# An antibody Fv against a nucleoid-associated protein from Bacillota

The target is a nucleoid-associated protein from Bacillota, with the sequence: MNMQQMVQSMQKLQRQYEKEHKLLEEKEFTYTANSAIKLTLKGDMTFVSLEFLDKDILDKENADIISDMIKLAYDHIKEEINKAEEEIASKFKVPGGFGF

The starting Fv, its heavy (H:) and light (L:) chains each numbered sequentially, is: VH: DVQLQESGPSLVKPSQTLSLTCSVTGDSITNDAWSWIRKFPGNRLEYMGFVLNPDFAFYNPSLKSRISITRDTSKNQYYLDLNSVTTEDTATYYCANVDLDYWGQGTLVTVSA VL: DIVLTQSPATLSVTPGNSVSLSCRASQSVYWELHWYQQKSHESPRLLIKYANSLDSGIPSRFSGSGSGTDFTLSINSVETEDFGMYFCQQSLILSMTFGGGTKLEIK

Folding the sequences together gives this model.
Amino acid sequence: MNMQQMVQSMQKLQRQYEKEHKLLEEKEFTYTANSAIKLTLKGDMTFVSLEFLDKDILDKENADIISDMIKLAYDHIKEEINKAEEEIASKFKVPGGFGF
Amino acid sequence: DVQLQESGPSLVKPSQTLSLTCSVTGDSITNDAWSWIRKFPGNRLEYMGFVLNPDFAFYNPSLKSRISITRDTSKNQYYLDLNSVTTEDTATYYCANVDLDYWGQGTLVTVSA
Amino acid sequence: DIVLTQSPATLSVTPGNSVSLSCRASQSVYWELHWYQQKSHESPRLLIKYANSLDSGIPSRFSGSGSGTDFTLSINSVETEDFGMYFCQQSLILSMTFGGGTKLEIK
């Protein structure tokens, strides 16, 4: 017996979940920290771009500040992605646990 | 060919539960997922949700606390229960498969004191 | 939710003339946009699946076009049986949503 054996209607539900999750993975998420840097990641955490909106911050004395701004942007984007994932998952929950 | 037929009361009082039945002929309800849709006065259509099996139904978030969609495979029927209705729930209710290519004829339900 | 905005709300036409109905989505739905006709006292009838695929038994005077956010239903040489409501519907994201409809009426 194959545990992956599913009725045709369950396959439709699984395909819908995979479709919505793939849309999330390809979506771009952007955050601007302190009007100085702009980070863009995809929903699968793929790096897209880092822009320096204020080029004067590019100084070796600012290394810690730049690192802090990048971390801030990354943490905000990660939270937005996690919320989007939770929203998708809530549509596809089954009794007794998470369905997929 | 698949055919769907709604049945149930045409008048429901506020605060009561609206309960409708969809009878499906020409296919087993285990072969698809089955939806409820309603049309308000003024021609606005709202997708209410679907039932897949006893373990899974999807509900429109706007209705999630009030709606239940269930099925009975031995009767080849599925059901809508909408709790705590108000006059704003007055609509024509349709059953349909999840792909929305087979529709019932619709049944008007009026919510009035 | 994905909002579908149909325009115009009402379209008056003399039979024999051609018309186009618009549906705009609040975000891309790719090709997952479908068109329905609903005549008075009838249930909705599927016309077009996936933007441009004519459903079985639908007259060839109906056609669909567009992708992404902008979609058009065209009726070439409107017949008297075509008057009624027309709705677009997206199937990309649950919950599925409908447009507000376009009423096609005789001029």

All structures and binding effects here are model predictions, and experiments might show otherwise.

## CDR-H2 and the target's K91–V94 stretch

Were the binder to take on H:F56Y, the predicted result would be an improvement in binding. In CDR-H2, H:F56 lies against target residues L13, K91, F92, K93 and V94 (target residues carry no prefix). Tyrosine keeps most of that packing and adds a hydrogen bond to the backbone of K91, the likely source of the gain. This variant becomes the template, the best design so far, on which the next step builds.

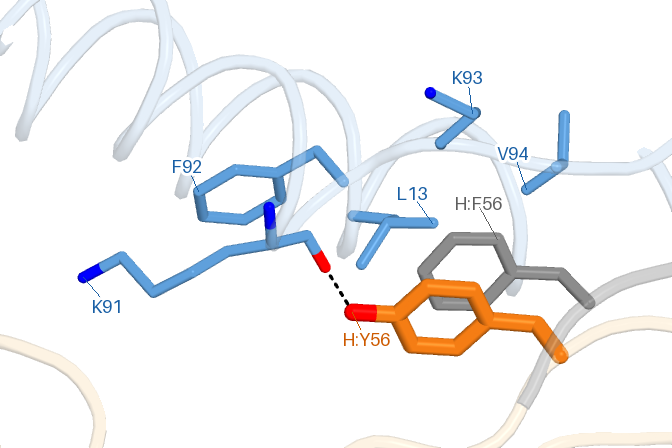
H:F56Y beside target L13 and K91–V94, with the old side chain gray, the new one orange and target residues blue. Here and below, any dashes link polar atoms that lie close in one sampled model; a bond that most other predictions lack is treated as absent in the text.

## The light-chain loops

With L:L94K, the modelled association with the target deteriorates sharply. The CDR-L3 leucine packs against Q16 and F92, while backbone hydrogen bonds link it to E20 and K91. The lysine variant has no reliable bound pose, so its contacts cannot be read. A charged side chain is plausibly a poor substitute for a nonpolar one beside F92.

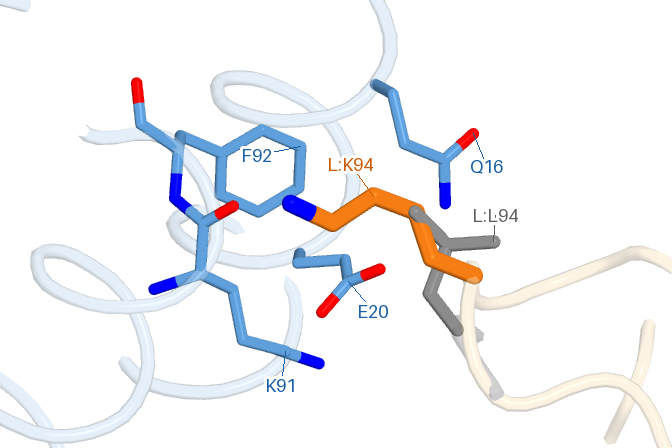
L:L94K laid onto the template's pose, with target Q16, E20, K91 and F92.

For L:E32Y, the computed verdict is strongly unfavorable. In CDR-L1, L:E32 forms a salt bridge with target K19. Tyrosine is larger and has no negative charge to offer the lysine, and the model cannot place this variant with confidence. Loss of the charge pair is a likely cause.

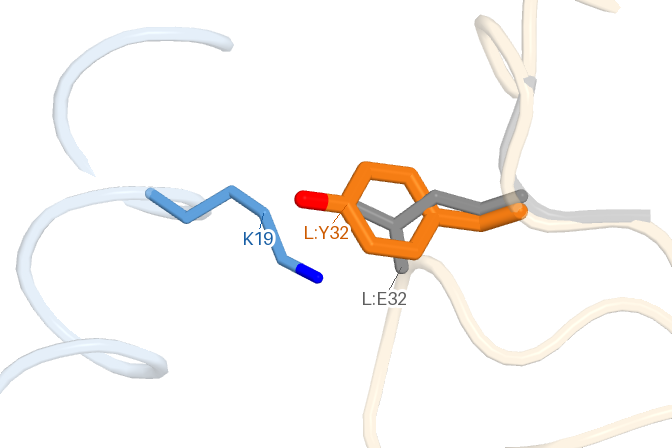
L:E32Y laid onto the template's pose, with target K19.

Carrying L:S91K, the binder is predicted to bind far less readily. The CDR-L3 serine engages target K19 through a backbone hydrogen bond, which lysine could in principle also make, yet no dependable pose emerges. The contacts give no explanation, though a long, charged side chain may not fit the loop. The template still carries only H:F56Y.

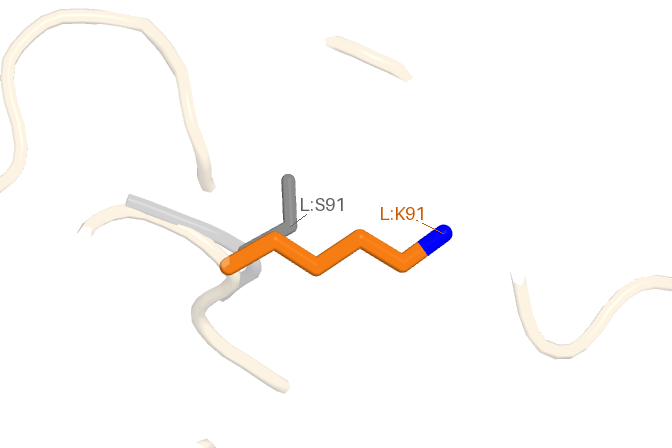
L:S91K, with no target residue near enough to be drawn.

## CDR-H1 and the helix bearing S9 and L13

The model estimates that H:A33L greatly boosts binding. The CDR-H1 alanine makes no lasting contact with the target, whereas leucine reaches S9 and L13. Nearby, H:F50 gains packing against L13, while H:N31 loses a hydrogen bond to Q5. The longer side chain appears to fill vacant space against the helix, burying enough nonpolar surface to outweigh that loss. The template now carries H:A33L/H:F56Y.

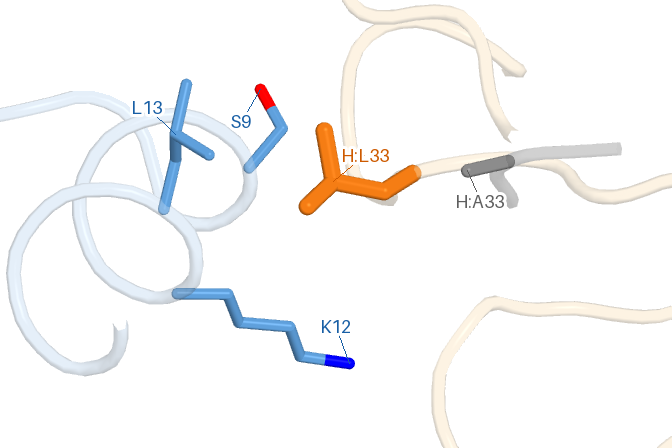
H:A33L with target S9, K12 and L13.

## CDR-L3 and its surroundings

Were the binder to adopt L:S91A, a loss of binding would be expected. The backbone hydrogen bond to target K19 survives, and H:D32 gains packing against K12, but L:L94 trades its backbone hydrogen bond to K91 for simple packing. Since both a larger and a smaller residue fare worse, the serine may help hold CDR-L3 in shape.

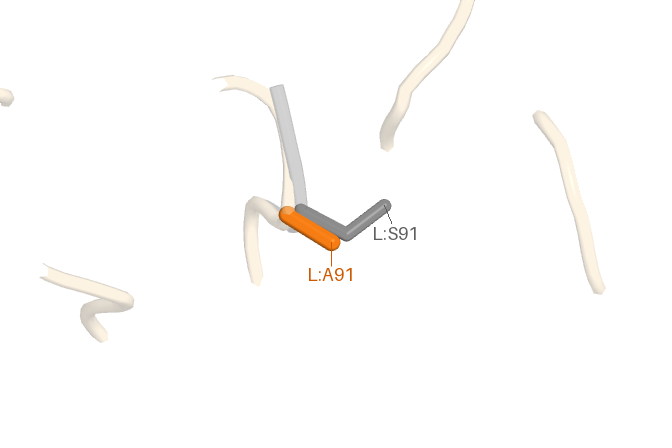
L:S91A, with no target residue within drawing range.

With L:L94Q, the predicted association weakens severely. Glutamine replaces the leucine that rests on target Q16 and F92, and again no trustworthy pose results. Because glutamine is neutral, charge alone cannot account for both losses at this position. A nonpolar side chain seems to be what the site needs.

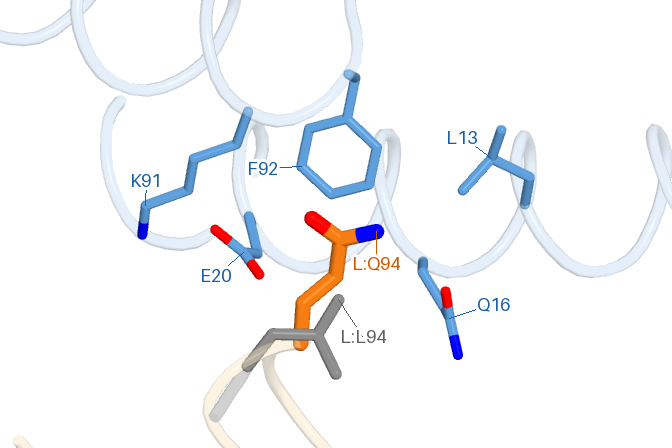
L:L94Q with target L13, Q16, E20, K91 and F92.

Turning to L:I93N, the modelled verdict is heavily unfavorable. The CDR-L3 isoleucine packs against target E20 and L23, but asparagine only grazes Q16, E20 and K91. Next door, L:L94 again exchanges its hydrogen bond to K91 for packing. A polar amide probably cannot cover L23 as the branched hydrocarbon does, and the loop may settle differently as a result.

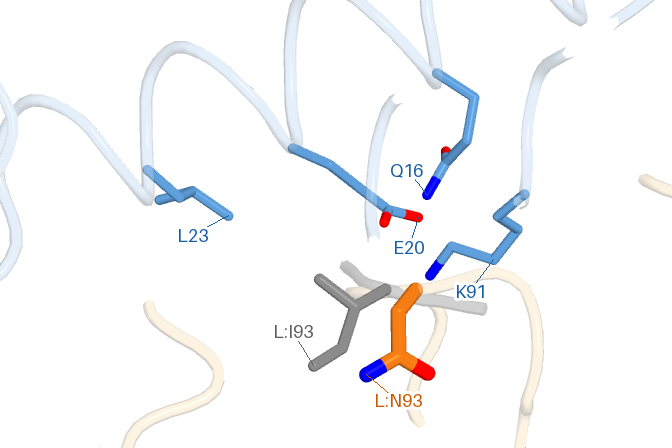
L:I93N with target Q16, E20, L23 and K91.

## The contacts with target L13 and K19

Given H:F50W, the binder is expected to bind much less readily. Both phenylalanine and tryptophan at this CDR-H2 position touch target L13, so the changes lie elsewhere. H:L52 loses its packing on S9 and L:L94 its hydrogen bond to K91, although L:L92 gains a backbone bond to K19. Changes across both chains suggest that the larger ring nudges the target out of its seat.

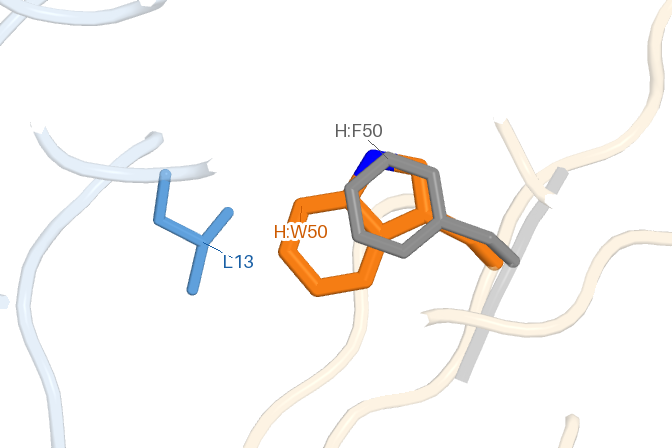
H:F50W with target L13.

The model estimates that L:E32Q greatly diminishes binding. Glutamate both packs against target K19 and pairs with its charge. Glutamine gives up these contacts and hydrogen-bonds to E20 instead, while the bond from L:L94 to K91 once more gives way to packing. Glutamine nearly matches glutamate in shape, so this step, together with L:E32Y, points to the negative charge as the feature that matters.

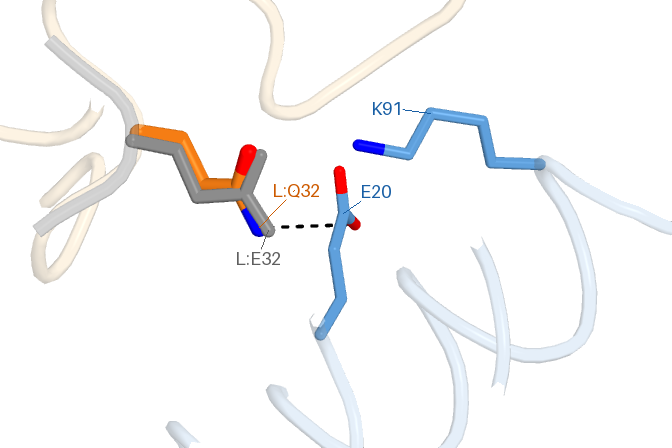
L:E32Q with target E20 and K91, the template laid onto the new pose.

## The heavy-chain packing surface

Were the template to take on H:L33I, the computed result would be weaker binding. Isoleucine touches target S9 and L13 just as leucine does, though H:T30 loses a backbone hydrogen bond to S9. The two side chains are isomers, so shape is the likely difference: isoleucine branches closer to the backbone and may fit the helix less snugly.

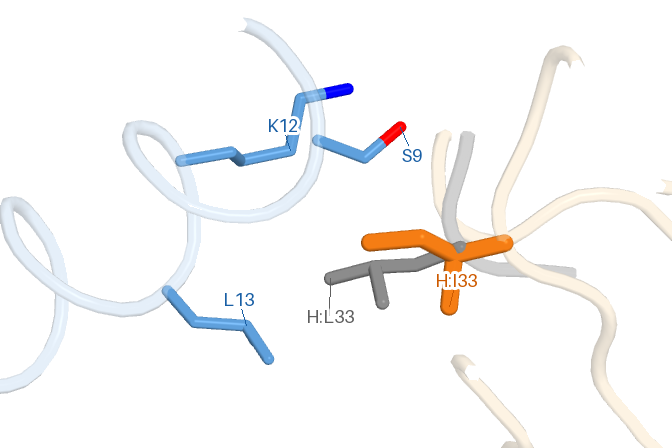
H:L33I with target S9, K12 and L13.

With H:Y56M, the modelled association declines. Methionine keeps target L13 and V94 and reaches F98, but gives up F92, K93 and the hydrogen bond to K91. H:D55 also leaves P95, and L:I93 leaves E20. The ranking at this position suggests that a flat ring covers the site well and that a hydroxyl adds to its hold. A flexible thioether provides neither.

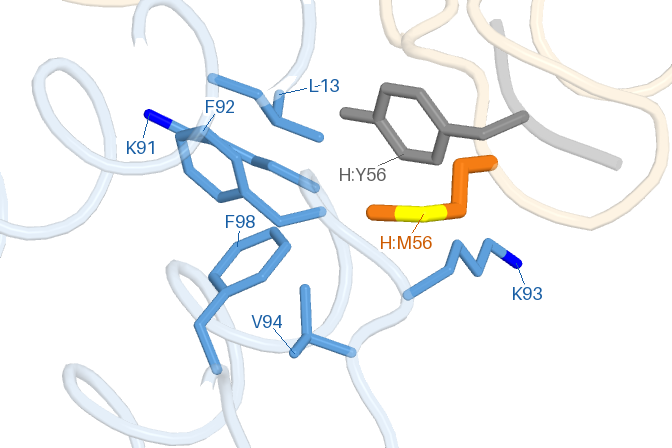
H:Y56M with target L13, K91–V94 and F98.

## The flanks of CDR-H2 and CDR-H1

For H:F58Y, the predicted verdict is neutral. Either ring at this CDR-H2 position packs against target K91. The same exchange earned a hydrogen bond at H:56, but here the hydroxyl finds no new partner, which may be why it brings no benefit. The template keeps phenylalanine.

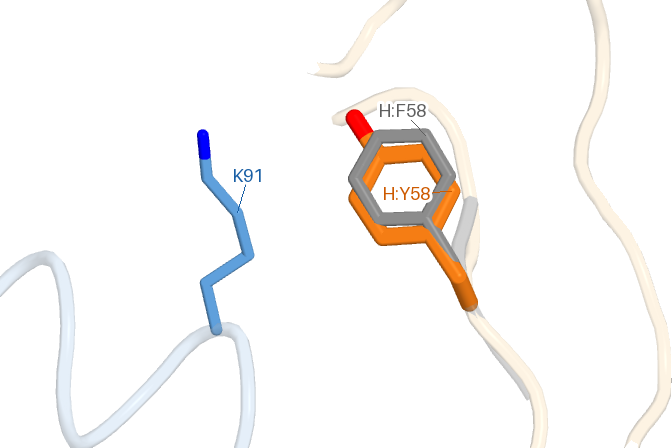
H:F58Y with target K91.

Bearing H:T30Y, the binder is predicted to bind about as before. The CDR-H1 threonine has a backbone hydrogen bond to target S9, a residue that tyrosine merely brushes. That bond therefore seems dispensable, and its loss is unlikely to explain the H:L33I result by itself. Threonine stays in the template.

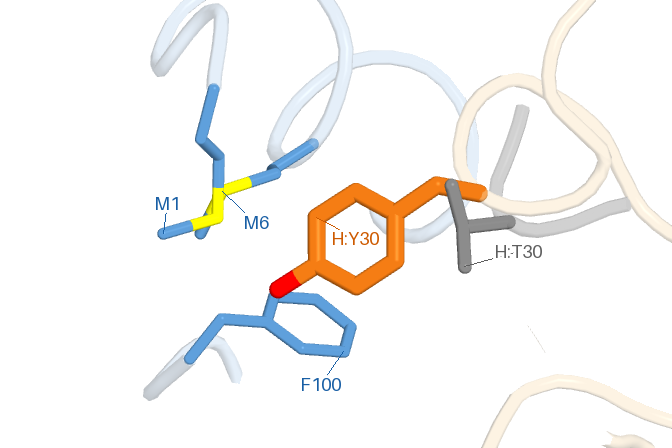
H:T30Y with target M1, M6 and F100.

The model estimates that H:D55E leaves binding essentially unchanged. Aspartate and glutamate both rest against target P95 from CDR-H2. The extra methylene preserves the charge and makes no new contact, so the exact length seems to matter little. The substitution is not carried forward.

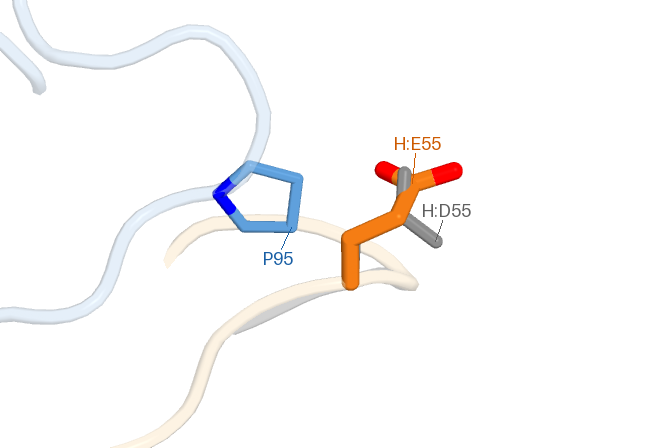
H:D55E with target P95.

Were the binder to acquire H:D32F, the predicted result would be a loss of binding. The CDR-H1 aspartate forms a salt bridge with target K12, whereas phenylalanine makes only glancing contact with S9. H:T30 loses its bond to S9, while H:N31 gains packing on Q5 and L:L92 a backbone bond to K19. These gains apparently do not repay the missing charge pair.

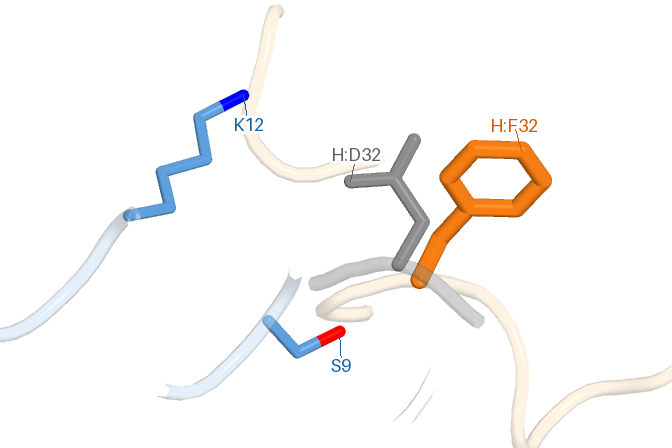
H:D32F with target S9 and K12.

## What the target wants from a binder

The best design carries H:A33L/H:F56Y and is predicted to bind far better than the starting Fv, although its modelled interface is only moderately confident. Its sequence is: VH: DVQLQESGPSLVKPSQTLSLTCSVTGDSITNDLWSWIRKFPGNRLEYMGFVLNPDYAFYNPSLKSRISITRDTSKNQYYLDLNSVTTEDTATYYCANVDLDYWGQGTLVTVSA VL: DIVLTQSPATLSVTPGNSVSLSCRASQSVYWELHWYQQKSHESPRLLIKYANSLDSGIPSRFSGSGSGTDFTLSINSVETEDFGMYFCQQSLILSMTFGGGTKLEIK

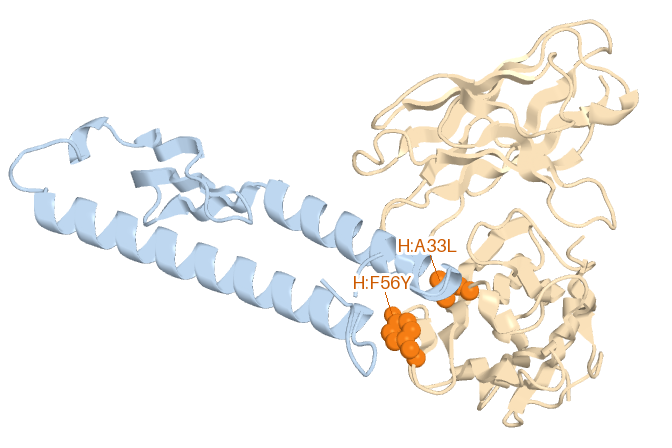
The final complex, with the target pale blue, the binder pale orange and the side chains that differ from the start as orange spheres.

The predictions favor well-fitted nonpolar packing around target L13: leucine at H:33, phenylalanine at H:50, and tyrosine at H:56, whose ring also covers F92–V94 and whose hydroxyl can reach the backbone of K91. On the light chain they favor isoleucine at L:93 against L23, leucine at L:94 against F92, and serine at L:91, perhaps to support the loop. They also favor acidic partners for the lysines on the target's helix, with L:E32 facing K19 and H:D32 facing K12. H:D99 pairs with K12 too, but is untested.

The changes to avoid, by these predictions, are removing the charge at L:32 or H:32, placing polar residues at L:93 or L:94, enlarging H:50, and exchanging the leucine at H:33 for isoleucine or the ring at H:56 for methionine. Every variant that loses the backbone hydrogen bond between L:L94 and K91 also fares worse, which makes it a useful sign of fit, though not a proven cause. H:30, H:55 and H:58 tolerate the substitutions tried but gain nothing from them.